# Mutating a minibinder against 4'-phosphopantetheinyl transferase

The target is 4'-phosphopantetheinyl transferase from Actinoplanes: MRVLPDDQPWVFDLISPDDAVRAAARRRNQAVIAGASEALRRYNKVWTRPDFVPLAHAFVRETERTLKGLVSAFCSAEDPQVRARYAPYAVLYLQWEERYPAELTESWMWSIWTAKEVVLRNLHRQGVPPELGPEIADLIVAALHRPYRCKDWRYASLLHQVAPVERIVTIDDDRARFALHVVRNPAVNVTRATYPRWLAAQPAR

The starting binder is: MSNSQLDKERVKFFLFGIRMFFKDYKEVKKRLKKLVKYIEKNPDSNKEILKVLKKLLKILEKHGNKKSVKKIEKALKKVAKSN

In silico complex, binder last:
């Protein structure tokens, strides 16, 4: 498919610190999701029939107005320019999970933890766009200041690209010490098991 | 549009659906079963596409996990682009 989603700048209000602005964005988000859900329902009834193409296009158009559609455009992009265009929406998803996790159920992601994992994996493999480095640094530091949430281990995989060392050194926590270990050891490959193994190998305290 | 080209369009939109589900293999399997069933019933269907889809469905039934969905996505991209 060659058609790219239109930009949806209103979605950034989903993380606005202004409660009224964020509430309006949440209402708009619910309406956009309802439209996409209806288009999906109509497409699902006909997608095996010869006349499916117009409803399939409607489903695509409605989905591309949602954050899910925009993040999916980032995650599926092979062209670096396309990936860079939609990377801010992928970072927005991470910021939403960080700042307002209770509201994340409105994301219309089939699995919010799978979506977090896929976003982080694509940022690791494809590179963090330099202009989004500060936002990723803020996310890494924020995650180290709070209890662990599912898939947080993947933030450490970004440390070879975005390393806010001066902020991490101030945090008295084993995951922060692990983050410094990753930064200081470029050969470390971060997987789900890397932190538990590293922790088990530390001298007794 | 010929039935063969319609089957290619079905694969293209099926791929879009895989991406929207973030590789939920149970939903992918359910939809792949329906796609195979429909194409089998169509007498002018694309036989090469059907053959590939049946093979991929067997993989999903044997190895239902996220890696299987990724492999299926790659195979379907080739099918959607081939003439």
């Amino acid at each position: 498919m060659r058609v790219l989603p239109d930009d949806q700048p209103w979605v950034f209000d989903l993380i606005s610190p202004d409660d009224a602005v964020r509430a309006a964005a949440r209402r708009r988000n619910q309406a956009v999701i309802a439209g996409a859900s209806e288009a999906l329902r109509r497409y699902n009834k006909v997608w095996t029939r010869p006349d499916f193409v117009p409803l399939a296009h409607a489903f695509v158009r409605e989905t591309e107005r949602t954050l899910k559609g925009l993040v999916s455009a980032f995650c599926s992009a092979e062209d670096p320019q396309v990936r860079a265009r939609y990377a801010p929406y992928a970072v927005l998803y991470l910021q939403w999970e960080e700042r307002y996790p209770a509201e994340l159920t409105e994301s219309w992601m089939w699995s919010i933890w799978t979506a977090k994992e896929v976003v982080l994996r694509n940022l690791h493999r494809q590179g963090v766009p330099p202009e989004l480095g500060p936002e990723i640094a803020d996310l890494i530091v924020a995650a180290l200041h709070r209890p662990y949430r599912c898939k947080d281990w993947r933030y450490a995989s970004l440390l070879h690209q975005v390393a806010p060392v001066e902020r991490i050194v101030t945090i008295d926590d084993d995951r922060a010490r692990f983050a410094l270990h990753v930064v200081r050891n470029p050969a470390v490959n971060v997987t789900r098991a890397t932190y538990p193994r590293w922790l088990a190998a530390q001298p007794a305290r | 549009m010929s039935n063969s080209q319609l089957d290619k369009e079905r694969v293209k939109f099926f791929l879009f659906g895989i991406r929207m589900f973030f590789k939920d293999y149970k939903e992918v399997k359910k939809r792949l079963k329906k796609l195979v069933k429909y194409i089998e019933k169509n007498p002018d269907s694309n036989k090469e596409i059907l053959k590939v889809l049946k093979k991929l469905l067997k993989i999903l039934e044997k190895h239902g996990n996220k890696k299987s969905v990724k492999k299926i996505e790659k195979a379907l991209k080739k099918v959607a682009k081939s003439n």

All structures and binding outcomes here come from computed predictions, not measurements.

## E9P/R10I/R31E/K34R

What does E9P/R10I/R31E/K34R do to the starting binder?

It is predicted to impair binding greatly. Binder R10 originally hydrogen-bonds to the backbone of target T48 and R49, which isoleucine cannot do, and proline may distort the first helix. The mutant cannot be placed reliably, so the cause remains uncertain.

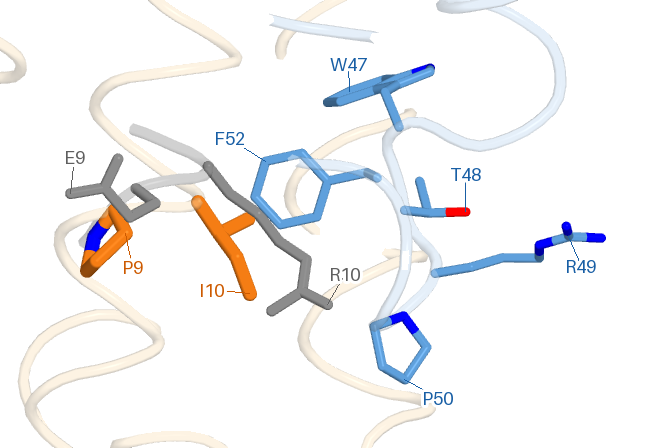
R10I and E9P overlaid on the earlier pose near target T48, R49 and F52, with old side chains gray, new ones orange and target residues blue. These views use one predicted model apiece and draw its polar contacts as dashes; the text counts only contacts that most of the models share.

## F13T

How does the starting binder respond to F13T?

The predicted effect is positive, and this becomes the working design. Phenylalanine lies against target F52, A56, H57 and V60, whereas threonine meets Y43, A56 and F59. The smaller side chain seems to let the helix reseat: the pose shifts, and binder F21 reaches target L40 and F59.

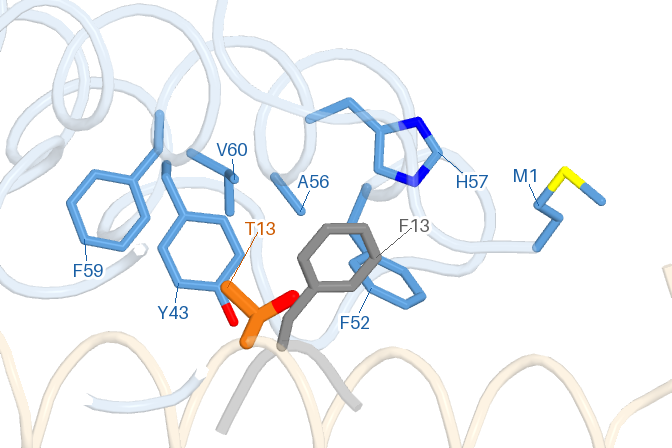
F13T among target Y43, F52, A56 and F59.

## L6F/E9Q/R10S/M20F

What follows from L6F/E9Q/R10S/M20F in the first helix?

Predicted binding is severely impaired. The original residues contact target F52 or, for binder M20, target T63, K68, G69 and S72. Serine probably cannot replace arginine's bonds to the target backbone, but no dependable pose is available to check.

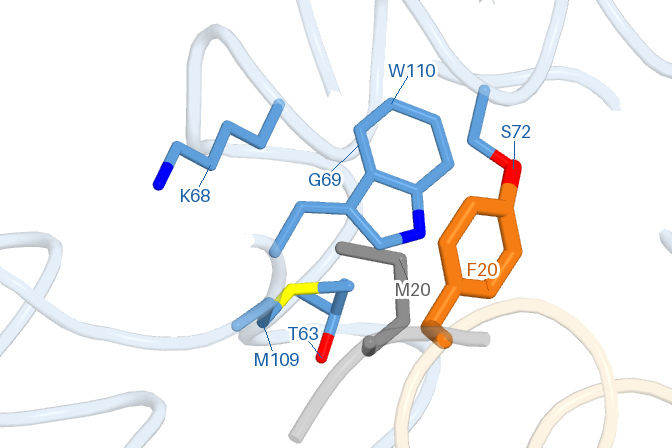
M20F near target T63, K68 and S72.

## K8V/T13S/M20Q/Y38W

How does K8V/T13S/M20Q/Y38W fare?

The predicted effect is strongly negative. Binder S13 and Q20 form hydrogen bonds to target Y43 and S72, respectively, but position 13 leaves target A56 and F59, and binder R10 loses its bond to target R49. The new bonds may not repay those losses.

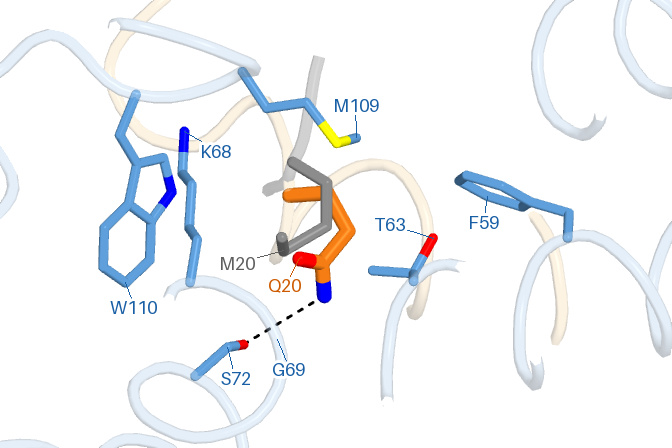
M20Q beside target T63, K68 and S72.

## E9M

Does E9M alter predicted binding?

Hardly at all, so E9 stays. Methionine still rests on target F52 but gives up glutamate's hydrogen bond to H57, suggesting that this bond is dispensable.

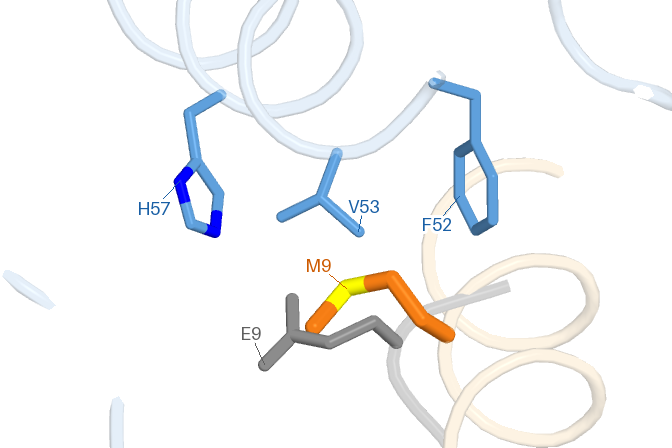
E9M with target F52, V53 and H57.

## R10N/M20Q/F21L/Y38H

What happens with R10N/M20Q/F21L/Y38H?

This mutant is predicted to impair binding sharply. It replaces binder R10 and Y38, which bond to the target's W47–R49 loop, and M20 and F21, which touch target T63. Disturbing both patches may be too much, though the new pose is too uncertain to interpret.

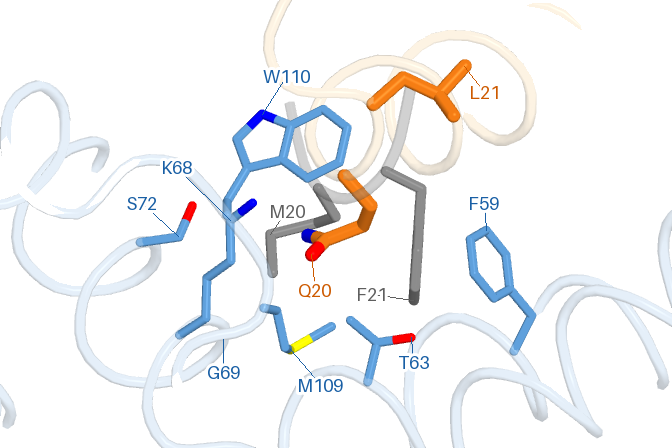
M20Q and F21L overlaid on the earlier pose near target F59, T63 and M109.

## F21K

What if F21K puts a charge in place of a ring?

The predicted effect is neutral, and F21 stays. Phenylalanine contacts target L40, F59, T63 and M109, while lysine lies against W110. The contacts do not explain why losing that packing costs so little.

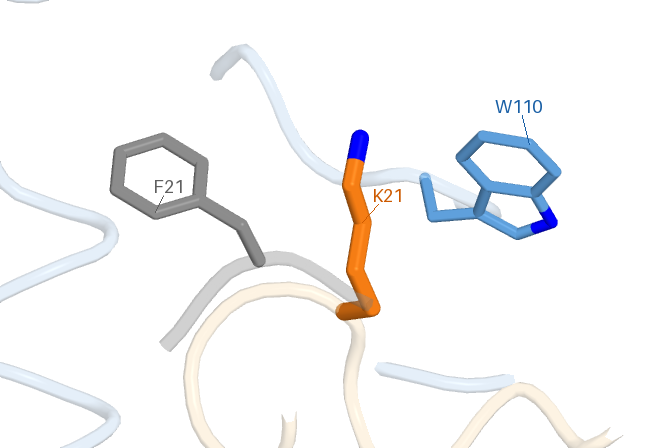
F21K near target W110, with the old binder overlaid on the new pose.

## F22K

And F22K, in the adjoining binder loop?

Predicted binding is essentially unchanged, and the change is dropped. Both side chains only graze target W110, so there is probably little to lose.

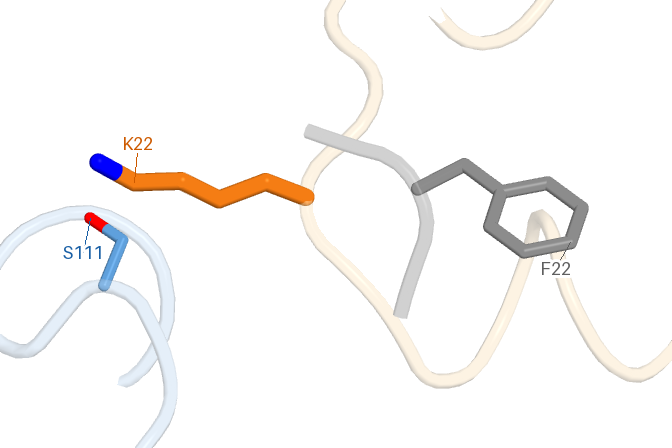
F22K near target S111, with the old binder overlaid on the new pose.

## L6T/Y38N

What comes of the smaller side chains in L6T/Y38N?

The prediction stays about level, so the working design stands. Binder position 6 still touches target F52, and position 38 still touches T48, though without its hydrogen bond. New contacts, including binder R19 bonding to target S72, may compensate.

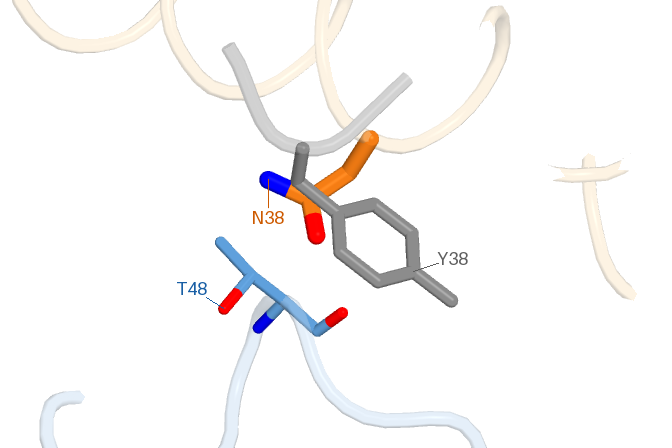
Y38N beside target T48.

## R19K/K81Q

How does R19K/K81Q compare?

Its predicted effect is negligible, and neither change is kept. Binder position 19 trades a glancing contact with target K68 for packing against S76, while position 81 loses a salt bridge to target E78. These differences may be minor or may cancel.

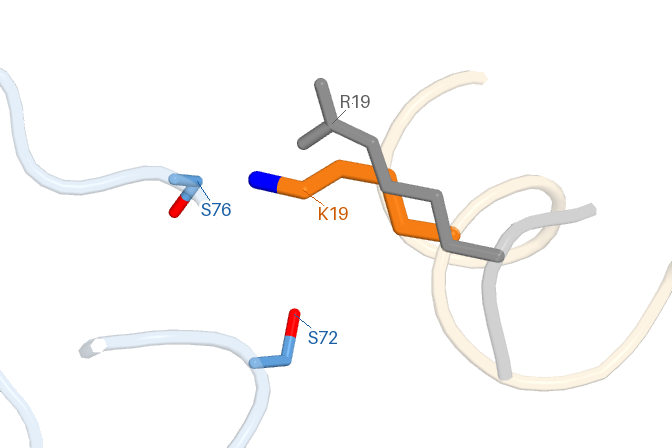
R19K with target S72 and S76.

## M1W/E9S/G17S/K77N

Where does M1W/E9S/G17S/K77N lead?

It is predicted to impair binding. Binder S17 fits more closely against target F59, but position 9 loses its bond to target H57 and position 77 its salt bridge to target E78. Since E9M tolerates the first loss, the bridge is a plausible, unproven contributor.

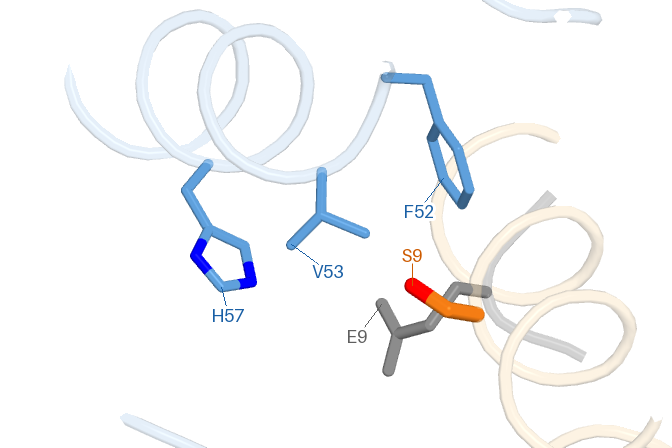
E9S near target F52, V53 and H57.

## M1Y/R19W/M20W/L35Y

What do the aromatic rings of M1Y/R19W/M20W/L35Y bring?

The predicted effect is negative. Binder W20 reaches new target partners, including I33, A36 and F59, and Y35 bonds to target Y43. However, binder T13 and F21 both lose target F59, so the added bulk may displace existing packing.

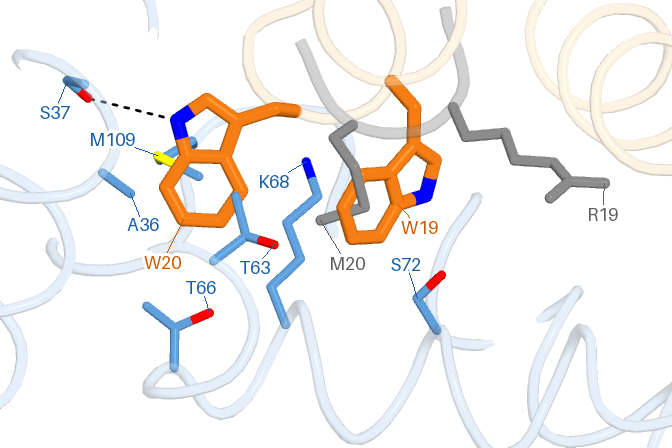
M20W and R19W among target A36, S37, K68 and S72.

## R10L/F16Y/Y38W/I39L

How is R10L/F16Y/Y38W/I39L expected to behave?

Predicted binding is impaired. Binder position 10 keeps target F52 but loses its bonds to the W47 and R49 backbone, and binder position 16 loses target E64. A new bond from binder W38 to target W47 apparently does not make up the difference.

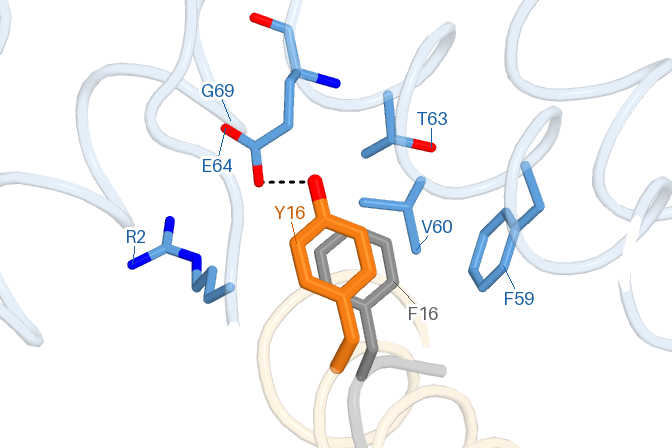
F16Y beside target F59, V60, T63 and E64.

## F14Q/R19F

What results from F14Q/R19F in the first helix?

The pair is predicted to improve binding and joins the working design. Unlike F14, which has no stable contact, binder Q14 meets target Y43 and W47 and hydrogen-bonds to N44. Binder position 19 goes from brushing target K68 to engaging W110, and binder E73 gains a salt bridge to target R121. Either change could be responsible.

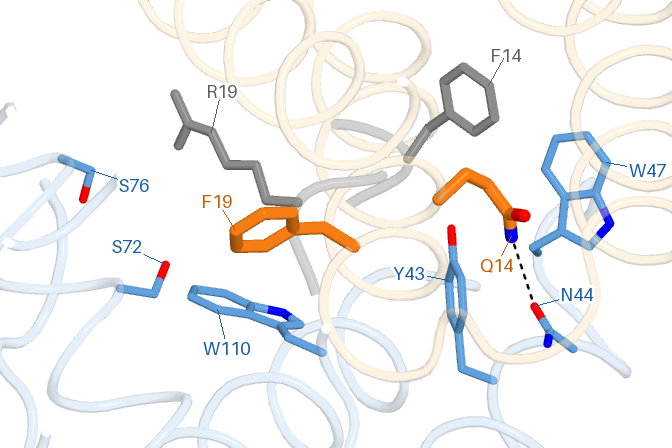
F14Q and R19F with target Y43, N44, W47 and W110.

## E73K

What does the charge reversal E73K do in the fourth helix?

Its predicted effect is negative. Glutamate touches target V118 and pairs with R121, whereas lysine finds no lasting partner. An acidic side chain likely suits this spot because it complements the arginine.

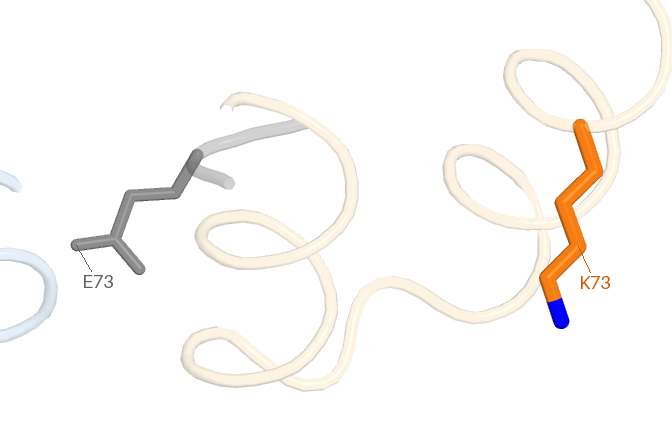
E73K, with the old binder overlaid on the new pose and no target residue near enough to draw.

## M20Q/F22I/K23G/K37E

How does M20Q/F22I/K23G/K37E turn out?

The predicted effect is positive, and all four changes are carried forward. Binder position 20 keeps target T63 and exchanges K68 for a hydrogen bond to S72. Binder I22 settles against target W110, where F22 only skimmed M109. Glycine may help the loop adjust, while position 37 stays off the interface. M20Q also appears in rejected mutants, so credit belongs to the combination.

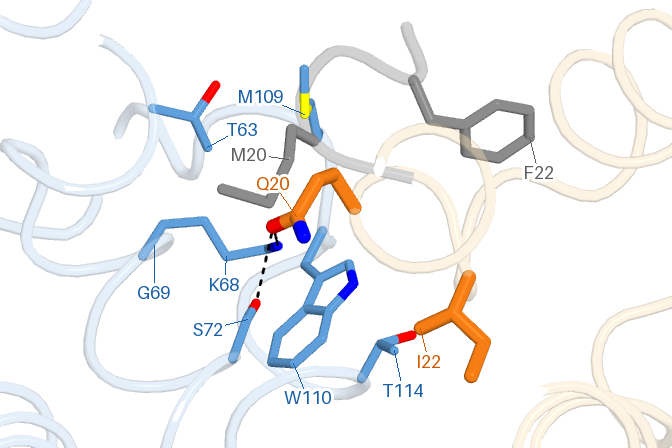
M20Q and F22I near target T63, S72 and W110.

## T13F/F19R/Y38W/E73K

What about T13F/F19R/Y38W/E73K?

It is predicted to impair binding. Binder position 19 loses its current packing against target S72, C75 and S76, and binder K73 puts a positive charge beside target R121. Binder F13 trades target F59 for F52, H57 and V60. The result agrees with the single changes at 13 and 73.

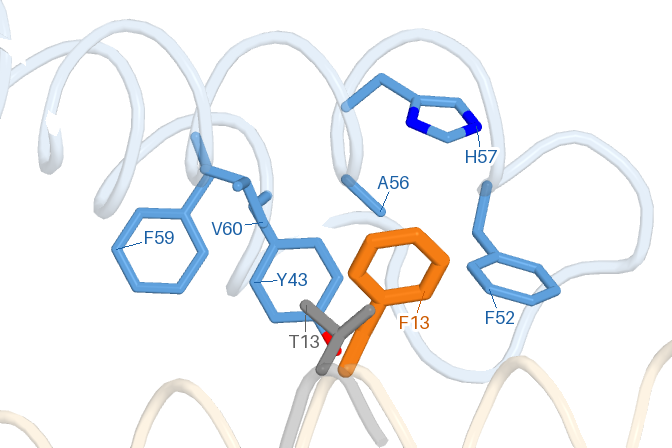
T13F among target Y43, F52, A56 and H57.

## R10L

What does R10L do on its own?

The predicted effect is strongly negative. Leucine still touches target F52 but cannot reproduce arginine's hydrogen bonds to the backbone of W47, T48 and R49. Binder E9, Q14 and Y38 also lose contacts, suggesting that arginine anchors this region.

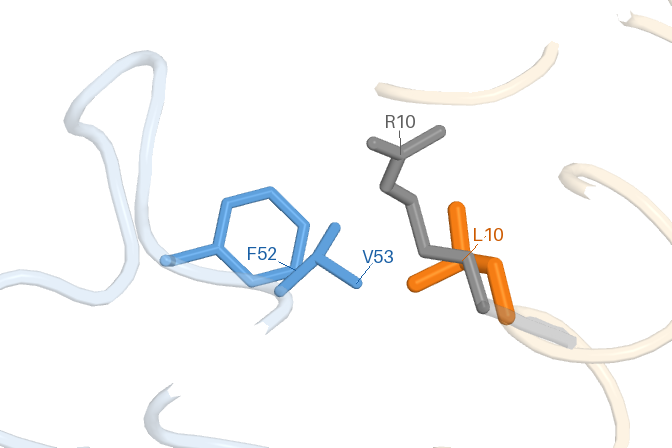
R10L near target F52 and V53, with the old binder overlaid on the new pose.

## F13T/F14Q/R19F/M20Q/F22I/K23G/K37E

The best design, predicted to bind far better than the start and with a confidently modelled interface, is: MSNSQLDKERVKTQLFGIFQFIGDYKEVKKRLKKLVEYIEKNPDSNKEILKVLKKLLKILEKHGNKKSVKKIEKALKKVAKSN

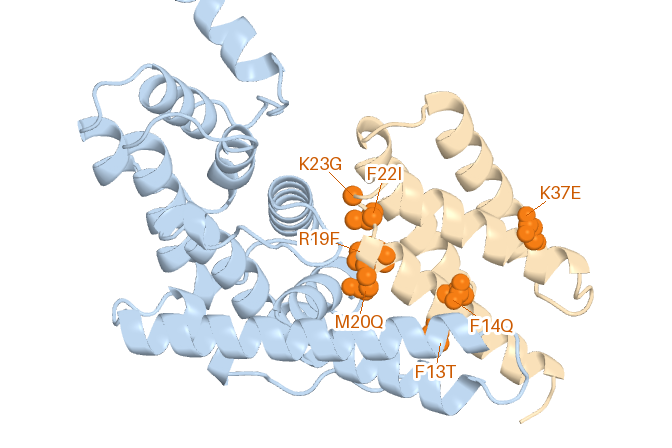
The final complex, with the target pale blue, the binder pale orange and changed side chains as orange spheres.

What does this target want from a binder?

The predictions favor a first helix with arginine at 10 to bond to the target's W47–R49 backbone, and compact threonine at 13 against target Y43, A56 and F59. Binder L6 and F16 supply nonpolar contacts with target F52 and F59/V60. In combination, the predictions also favor glutamines at 14 and 20, bonding to target Y43 and S72, with phenylalanine at 19 against target C75 and isoleucine at 22 against target W110. The fourth helix is best served by an acid at 73, facing target R121.

They argue against replacing R10, restoring a ring at 13 or making 73 positive. Aromatics at 20 and tryptophan at 38 also look unpromising, though they appear only alongside other changes.